User: The target is cytochrome c oxidase assembly factor 5 from Zoopagomycota: MPSCDGIRDEYIECLLRSECVFIKRHSVEECVKNKDLATLIPERCHMLRQSLFECKRGLLDMRKRMRGHVDDSSKWSEE

The starting antibody Fv, numbered sequentially along each chain, is: VH: QITLKESGPTLVKPTQTLTLTCTVSGFSLTDDYVHWIRQPPGKALEWLGVISPDGNPYYNAAFMSRLTITKDNSKNQVVLTMNNMDPVDTATYYCARSSLTLYTLDYWGQGTLVTVSS VL: DIQMTQSPSSLSASVGDRVTITCKASQDISNKLAWYQQKPGKAPKLLIYDASKRYTGVPDRFSGSGYGTDFTFTISSLQPEDIATYFCQQDYTGPLTFGQGTKLEIK

Modelled complex:
């Protein structure tokens, strides 16, 4: 199974360089959890978050592995 | 402060449906995953399933036919429903959190013992 | 499903001893292994994730190592408060699976 670690590491790096963390000095956790800080995070970081979410979905969705590969993302979880 | 707490009945008769509620605080259900895990007395932990931030549940195949996990984001509640309970389902039931960047279960509820007997 | 097998099932040691517990996965799980401590009547507490990284607030005496299928958890100098059952858990792929546990007692 492919690892999600590459996407995770890129997402964390994106957050660390964001206005929220680098300029305003909030922690990564504050920046991710506090909705009022979301505009201080580049759109690229939000896209990486979504990619990481989809990668983790692949690790959890045993239906695809049990039934073989019948991948139609419109029928499954979408963000 | 992140907390999770399980609530619901502690005694269920065979064939009845178990409903447990996990009430969370200190994080948003739209950001993090909530898992259900059980531990039969003196035995290993068994993962039952998880509900993702977008509301899609994923189940252990061994329980999938009997199990439903739902949530209400505004009420900070995650609900486990397990049909057709049997004495072998007697266990302590936990809800636990994982985050998008950490796959492990870093915050757990205190657990609730559910006994299934006549 | 990935089976996690711990060894030993129980262990008795003295305060100050170095304690080692092993966990074996039925297939390659990379470094996707966690260690938990569980005291009687309590929920597990996360100690180690990604095989070797200590979770926030976990004392330095707890450590982990391994990659692939063979993993080791070590307490460098056993303390009285370390009496518990210890579990490994893989998070490589669903379903998440746990080792059967190792009960640790003081001599």
């Amino acid at each position: 199974m492919p690892s999600c670690d590459g996407i995770r590491d890129e997402y964390i790096e994106c957050l660390l360089r964001s206005e929220c963390v680098f300029i305003k000095r909030h922690s990564v956790e504050e920046c991710v959890k506090n909705k009022d800080l979301a505009t201080l995070i580049p759109e690229r970081c939000h896209m990486l978050r979504q990619s990481l979410f989809e990668c983790k979905r692949g690790l959890l969705d045993m239906r695809k592995r049990m039934r073989g590969h019948v991948d139609d993302s419109s029928k499954w979880s979408e963000e | 402060q992140i907390t999770l707490k399980e609530s619901g009945p502690t005694l269920v008769k065979p064939t009845q449906t178990l409903t447990l509620t996990c009430t969370v605080s200190g994080f948003s259900l739209t950001d993090d995953y909530v898992h259900w895990i059980r531990q039969p007395p003196g035995k290993a932990l068994e993962w039952l399933g998880v509900i993702s931030p977008d509301g899609n549940p994923y189940y252990n195949a061994a329980f999938m036919s009997r199990l439903t996990i739902t949530k209400d984001n505004s009420k900070n509640q995650v609900v486990l429903t397990m049909n057709n309970m049997d004495p072998v389902d007697t266990a302590t039931y936990y809800c636990a959190r994982s985050s998008l960047t950490l796959y492990t279960l870093d915050y757990w509820g205190q657990g609730t013992l559910v006994t299934v007997s006549s | 499903d990935i089976q996690m097998t711990q060894s030993p099932s129980s262990l008795s040691a003295s305060v100050g001893d170095r304690v080692t517990i092993t966990c074996k996965a039925s297939q390659d799980i990379s470094n996707k292994l966690a260690w938990y401590q569980q005291k009687p009547g309590k929920a597990p507490k996360l100690l180690i994730y990604d095989a070797s990284k200590r979770y926030t607030g976990v004392p330095d005496r707890f450590s982990g190592s391994g990659y692939g299928t063979d993993f080791t958890f070590t307490i460098s100098s056993l303390q009285p408060e370390d009496i518990a059952t210890y579990f490994c858990q893989q998070d490589y792929t669903g379903p998440l699976t746990f080792g059967q546990g190792t009960k640790l007692e003081i001599k």

Model: Every structure and binding outcome here is a prediction from a modeled interface, not a measurement.

User: Heavy-chain V50 rests against target L60. Following V50G, how does predicted binding compare with the start?

Model: It is predicted to be worse, so the start remains the running best. Glycine makes no lasting contact, probably leaving L60 without a hydrophobic partner.

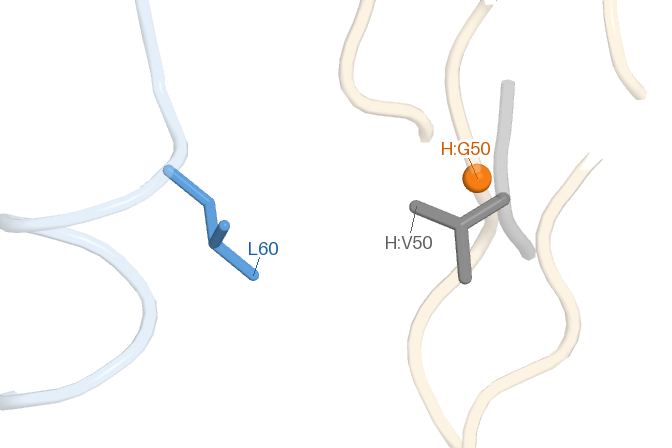
Heavy-chain V50G beside target L60, with the old side chain gray, the new orange and target residues blue. In every panel, a dashed line is a polar contact in that particular model; the description keeps to bonds found in a majority of the models.

User: Heavy-chain P53 touches target F53, while heavy-chain L100 meets target R49, L52 and F53 and hydrogen-bonds through its backbone to K56. Does P53M/L100N hold on more tightly in the model?

Model: Seemingly not; its predicted grip loosens greatly. No reliable pose emerges. Losing leucine's hydrophobic packing may matter, but either change could be responsible.

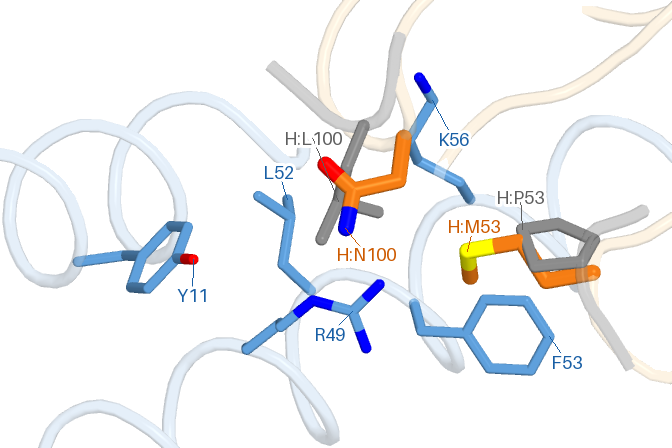
Heavy-chain P53M/L100N, overlaid on the earlier pose, near target R49, L52, F53 and K56.

User: Heavy-chain V50 contacts target L60, and light-chain G94 shares a backbone hydrogen bond with target L59. Does V50L/G94E weaken predicted binding?

Model: Yes, the predicted loss is large. The binder's placement is uncertain, so crowding by either larger side chain is only a guess.

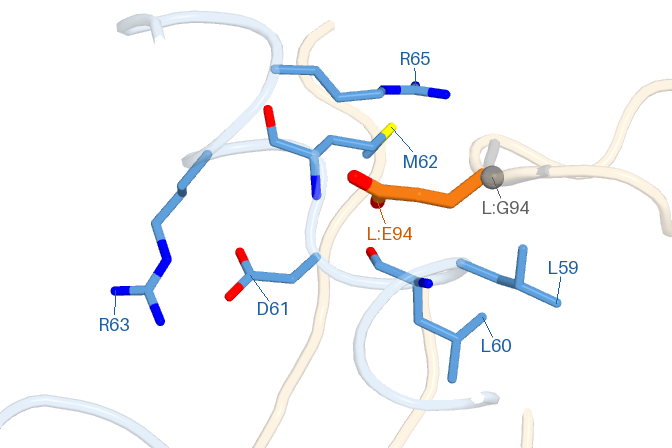
Light-chain G94E, overlaid on the earlier pose, near target L59, L60 and D61.

User: Heavy-chain D32 forms a salt bridge with target K33, and heavy-chain L100 lies against target R49, L52 and F53. Following D32M/L100T, how does modeled binding compare?

Model: It is predicted to be far worse, with no dependable pose. Removing the charge, shortening the hydrophobic side chain, or both may be to blame.

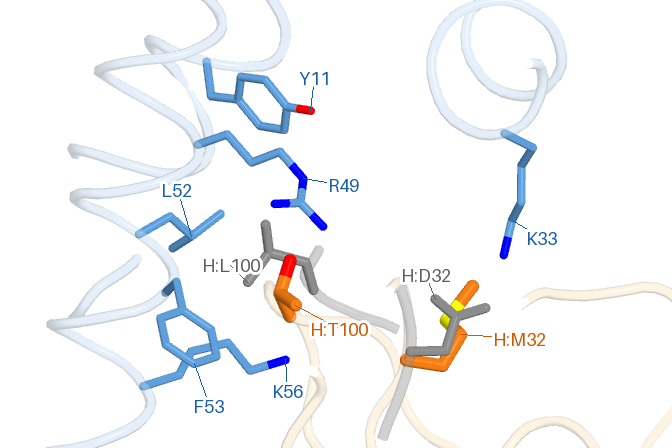
Heavy-chain D32M/L100T, overlaid on the earlier pose, near target K33, L52 and F53.

User: Heavy-chain D31 grazes target K33 and R49, and light-chain G94 bonds to target L59's backbone. Is D31L/G94T expected to grip more tightly?

Model: Seemingly not; its predicted hold is much looser and its pose unresolved. Both variants replacing G94 fare badly, suggesting glycine suits this spot, though neither isolates it.

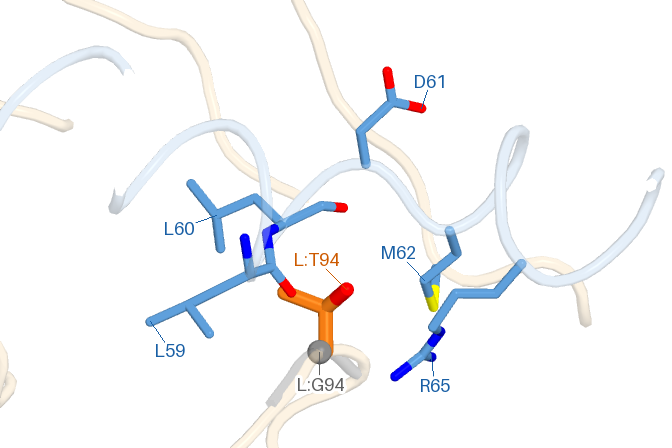
Light-chain G94T, overlaid on the earlier pose, near target L59, M62 and R65.

User: Heavy-chain S52 only brushes target F53. Does S52L weaken modeled binding?

Model: No, it strengthens predicted binding and joins the running best. Leucine lies against target F53 and R57, and heavy-chain W47 gains contact with target L60. The larger nonpolar side chain probably covers surface that serine leaves open.

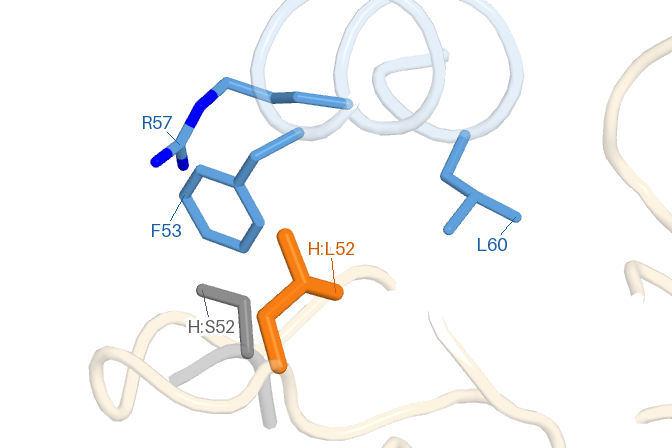
Heavy-chain S52L beside target F53, R57 and L60.

User: Light-chain Y92 skims target M1 and L59. Following Y92W, how does predicted binding compare with the running best?

Model: The variant is predicted to bind comparably, so tyrosine stays. Tryptophan contacts target M1 and S3, but packing against a possibly flexible terminus may add little.

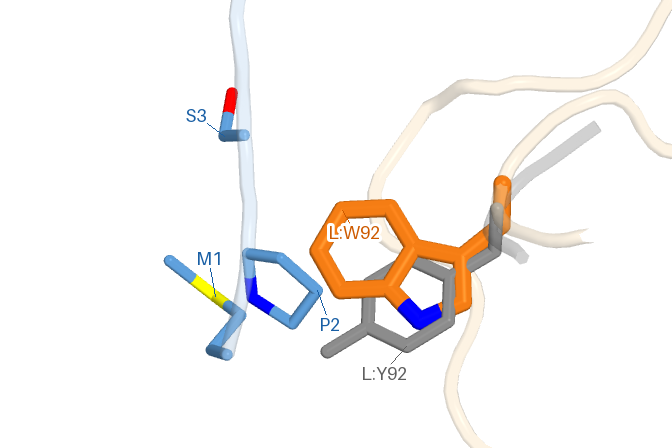
Light-chain Y92W beside target M1, P2 and S3.

User: Heavy-chain Y33 touches target F53 and K56, and heavy-chain Y103 touches target C4 and K56. Does Y33F/Y103L tighten the modeled hold?

Model: Seemingly not; its predicted grip stays similar, and neither change is kept. Phenylalanine adds target L60, leucine trades C4 for L60, and heavy-chain S99 loses its backbone hydrogen bond to K56. Gains and losses may cancel.

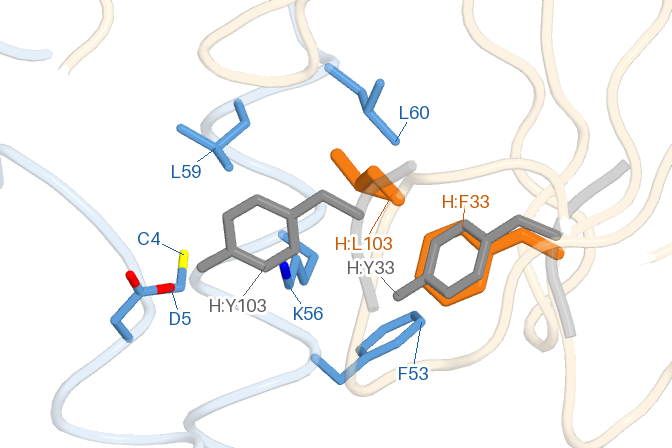
Heavy-chain Y33F/Y103L beside target C4, F53, K56 and L60.

User: Heavy-chain L52 sits against target F53 and R57. Does L52Y weaken predicted binding?

Model: Yes, the model shows a steep drop, so leucine stays. Tyrosine keeps those contacts, reaches target L60 and hydrogen-bonds to K56's backbone. However, the pose shifts: heavy-chain W47 and V50 lose target L60, and heavy-chain Y58 loses target R57. The ring seems too bulky to fit without displacing its neighbors.

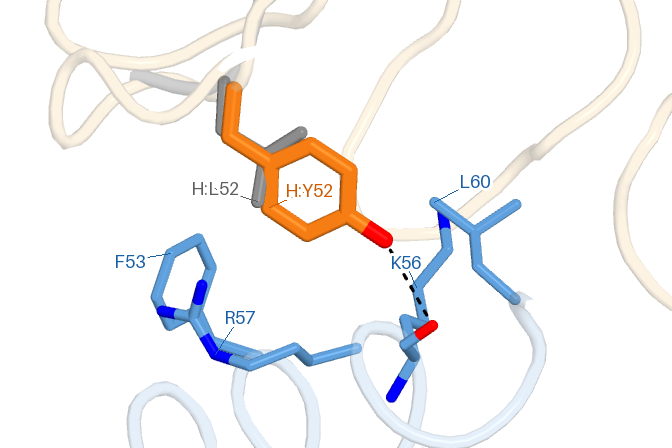
Heavy-chain L52Y near target F53, K56, R57 and L60, with the old binder overlaid on the new pose.

User: Heavy-chain T104 has no stable target contact, and light-chain P95 touches target M62. Following T104A/P95D, how does modeled binding compare?

Model: It is predicted to be better, and both changes enter the running best. Alanine has no lasting contact either, while aspartate forms salt bridges with target R63 and R67. The pose shifts: heavy-chain D31 pairs with target R49 and heavy-chain L52 reaches target L60, while heavy-chain Y33, W47 and V50 lose packing. Charge pairing or the repositioning may help, but neither change alone can be credited.

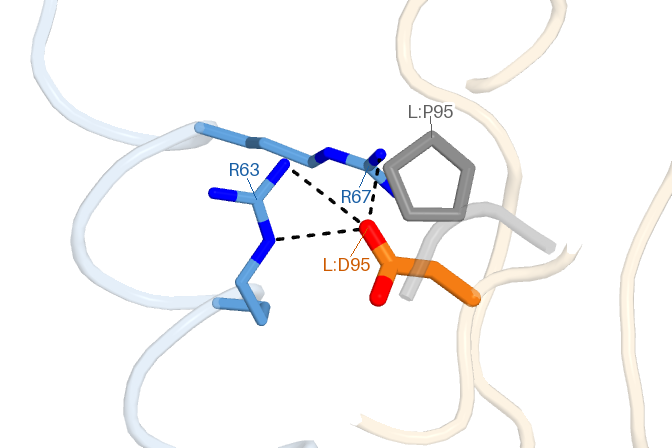
Light-chain P95D near target R63 and R67, with the old binder overlaid on the new pose.

User: Light-chain D95 now pairs with target R63 and R67. Is D95L expected to hold more tightly?

Model: Seemingly not; the predicted grip is similar, so aspartate stays. Leucine contacts target L60 and R63, and light-chain D1 loses its salt bridge to R63. Hydrophobic packing may compensate for the lost charge pairs.

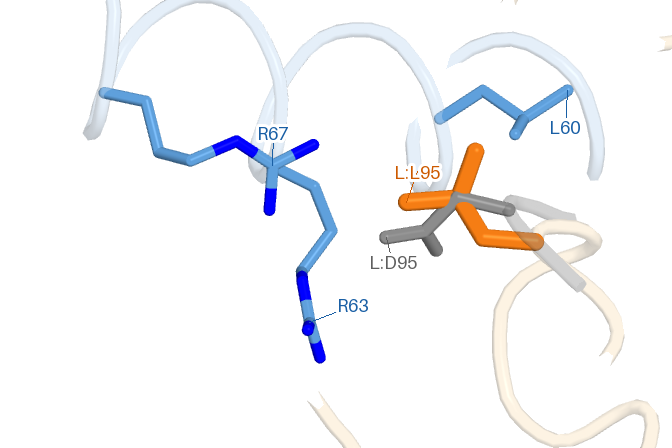
Light-chain D95L beside target L60, R63 and R67.

User: Heavy-chain Y58 lies against target L60, D61 and K64, hydrogen-bonding to D61. Does Y58M weaken modeled binding?

Model: Yes, predicted binding falls sharply. Methionine touches target L60, R63 and K64 but loses D61, suggesting tyrosine's ring and hydroxyl matter. The light-chain D1 salt bridge also disappears, though the previous trial tolerates that.

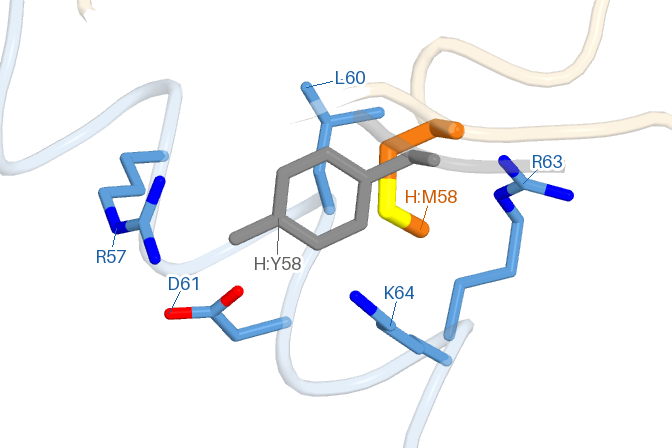
Heavy-chain Y58M beside target L60, D61, R63 and K64.

User: Heavy-chain Y33 now only grazes target F53 and K56. Following Y33F alone, how does predicted binding compare?

Model: It is comparable in the model, so tyrosine stays. Phenylalanine's contacts are equally faint, and heavy-chain T101 gains packing with target R8. The hydroxyl appears dispensable.

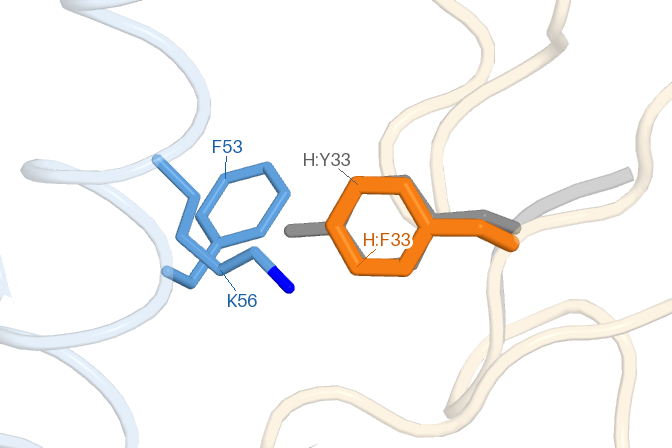
Heavy-chain Y33F beside target F53 and K56.

User: Heavy-chain L100 nestles among target R49, L52 and F53, and light-chain Y92 contacts target M1. Does L100Y/Y92T grip more tightly in the model?

Model: Seemingly not; its predicted grip loosens greatly. Heavy-chain Y100 keeps leucine's partners and backbone bond to target K56, light-chain T92 only brushes target M1 and L59, and heavy-chain T101 gains packing with target R8. These contacts do not explain so large a loss.

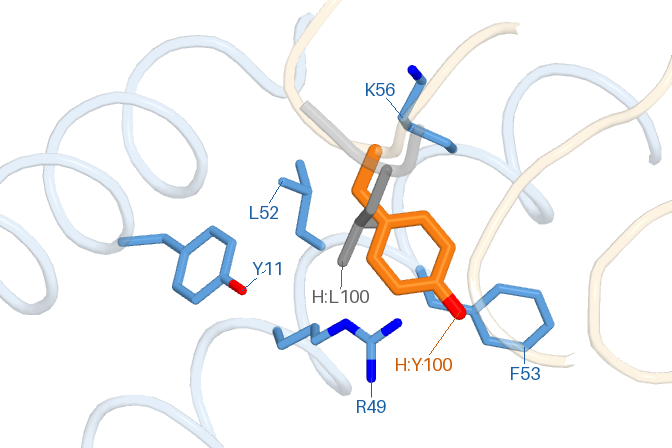
Heavy-chain L100Y beside target R49, L52, F53 and K56.

User: Light-chain D95 bridges to target R63 and R67. Does D95M weaken predicted binding?

Model: No, modeled binding looks unaffected, and aspartate stays. Like leucine, methionine contacts target L60 and R63, again suggesting that packing can replace charge here.

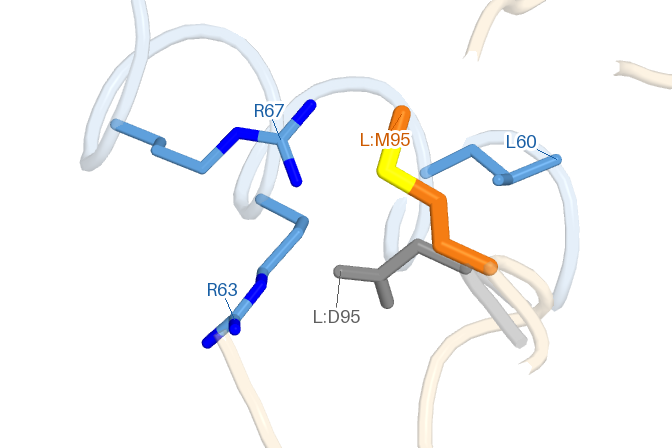
Light-chain D95M beside target L60, R63 and R67.

User: Heavy-chain D54 touches target F53 and forms a salt bridge with R57. Following D54Y, how does modeled binding compare?

Model: It is predicted to be far worse. The binder takes a different pose, with tyrosine against target C14, R17, P42 and R44. Lost charge or added bulk probably destabilizes the earlier arrangement.

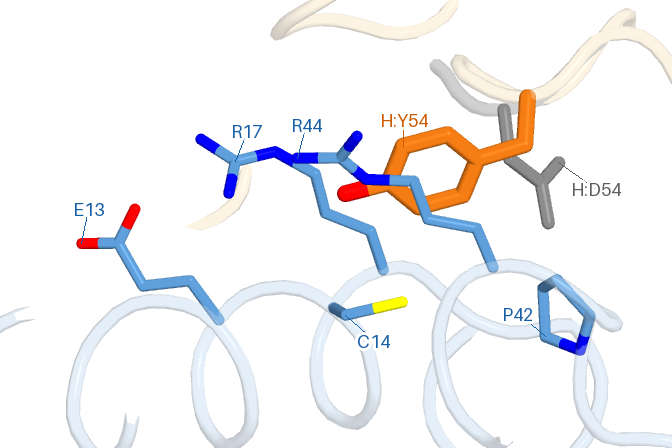
Heavy-chain D54Y near target C14, R17, P42 and R44, with the old binder overlaid on the new pose.

User: Heavy-chain Y58 engages target L60, D61 and K64, while heavy-chain S99 skims target K56. Is Y58W/S99N expected to hold more tightly?

Model: Seemingly not; its predicted hold is much weaker. Tryptophan contacts target L60, R63, K64 and R67, asparagine hydrogen-bonds to target E29, and light-chain D1 loses its salt bridge. As with Y58M, the missing bond to target D61 may matter, though S99N could contribute.

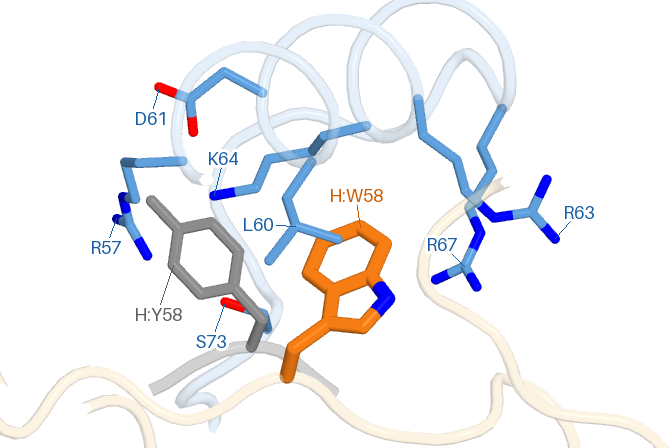
Heavy-chain Y58W beside target L60, D61, R63, K64 and R67.

User: Which design is best overall?

Model: The one carrying heavy-chain S52L/T104A and light-chain P95D, predicted to bind far better than the start: VH: QITLKESGPTLVKPTQTLTLTCTVSGFSLTDDYVHWIRQPPGKALEWLGVILPDGNPYYNAAFMSRLTITKDNSKNQVVLTMNNMDPVDTATYYCARSSLTLYALDYWGQGTLVTVSS VL: DIQMTQSPSSLSASVGDRVTITCKASQDISNKLAWYQQKPGKAPKLLIYDASKRYTGVPDRFSGSGYGTDFTFTISSLQPEDIATYFCQQDYTGDLTFGQGTKLEIK

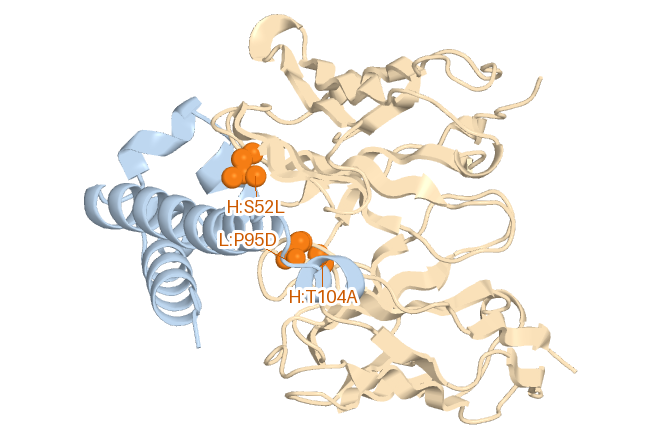
The final complex, with the target pale blue, the binder pale orange and side chains differing from the start as orange spheres.

User: What does this target want from a binder?

Model: The predictions favor hydrophobic packing along the target's helical face from R49 to L60, surrounded by acidic partners for its basic residues. On the heavy chain, that means leucine at 52, rather than serine or tyrosine, against target F53, R57 and L60; tyrosine at 58 to bond with target D61; and aspartate at 54 to pair with target R57. Heavy-chain L100 also seems worth keeping, though it is only replaced alongside other changes.

Heavy-chain D31 and D32 and light-chain D50 supply modeled salt bridges to target R49, K33 and R8, respectively. Light-chain 95, beside target R63, accepts aspartate, leucine or methionine, and heavy-chain 33 and light-chain 92 tolerate another aromatic residue.

The predictions disfavor tyrosine at heavy-chain 52 or 54, methionine at heavy-chain 58 and, in the starting pose, glycine at heavy-chain 50. Less certainly, they argue against replacing light-chain G94.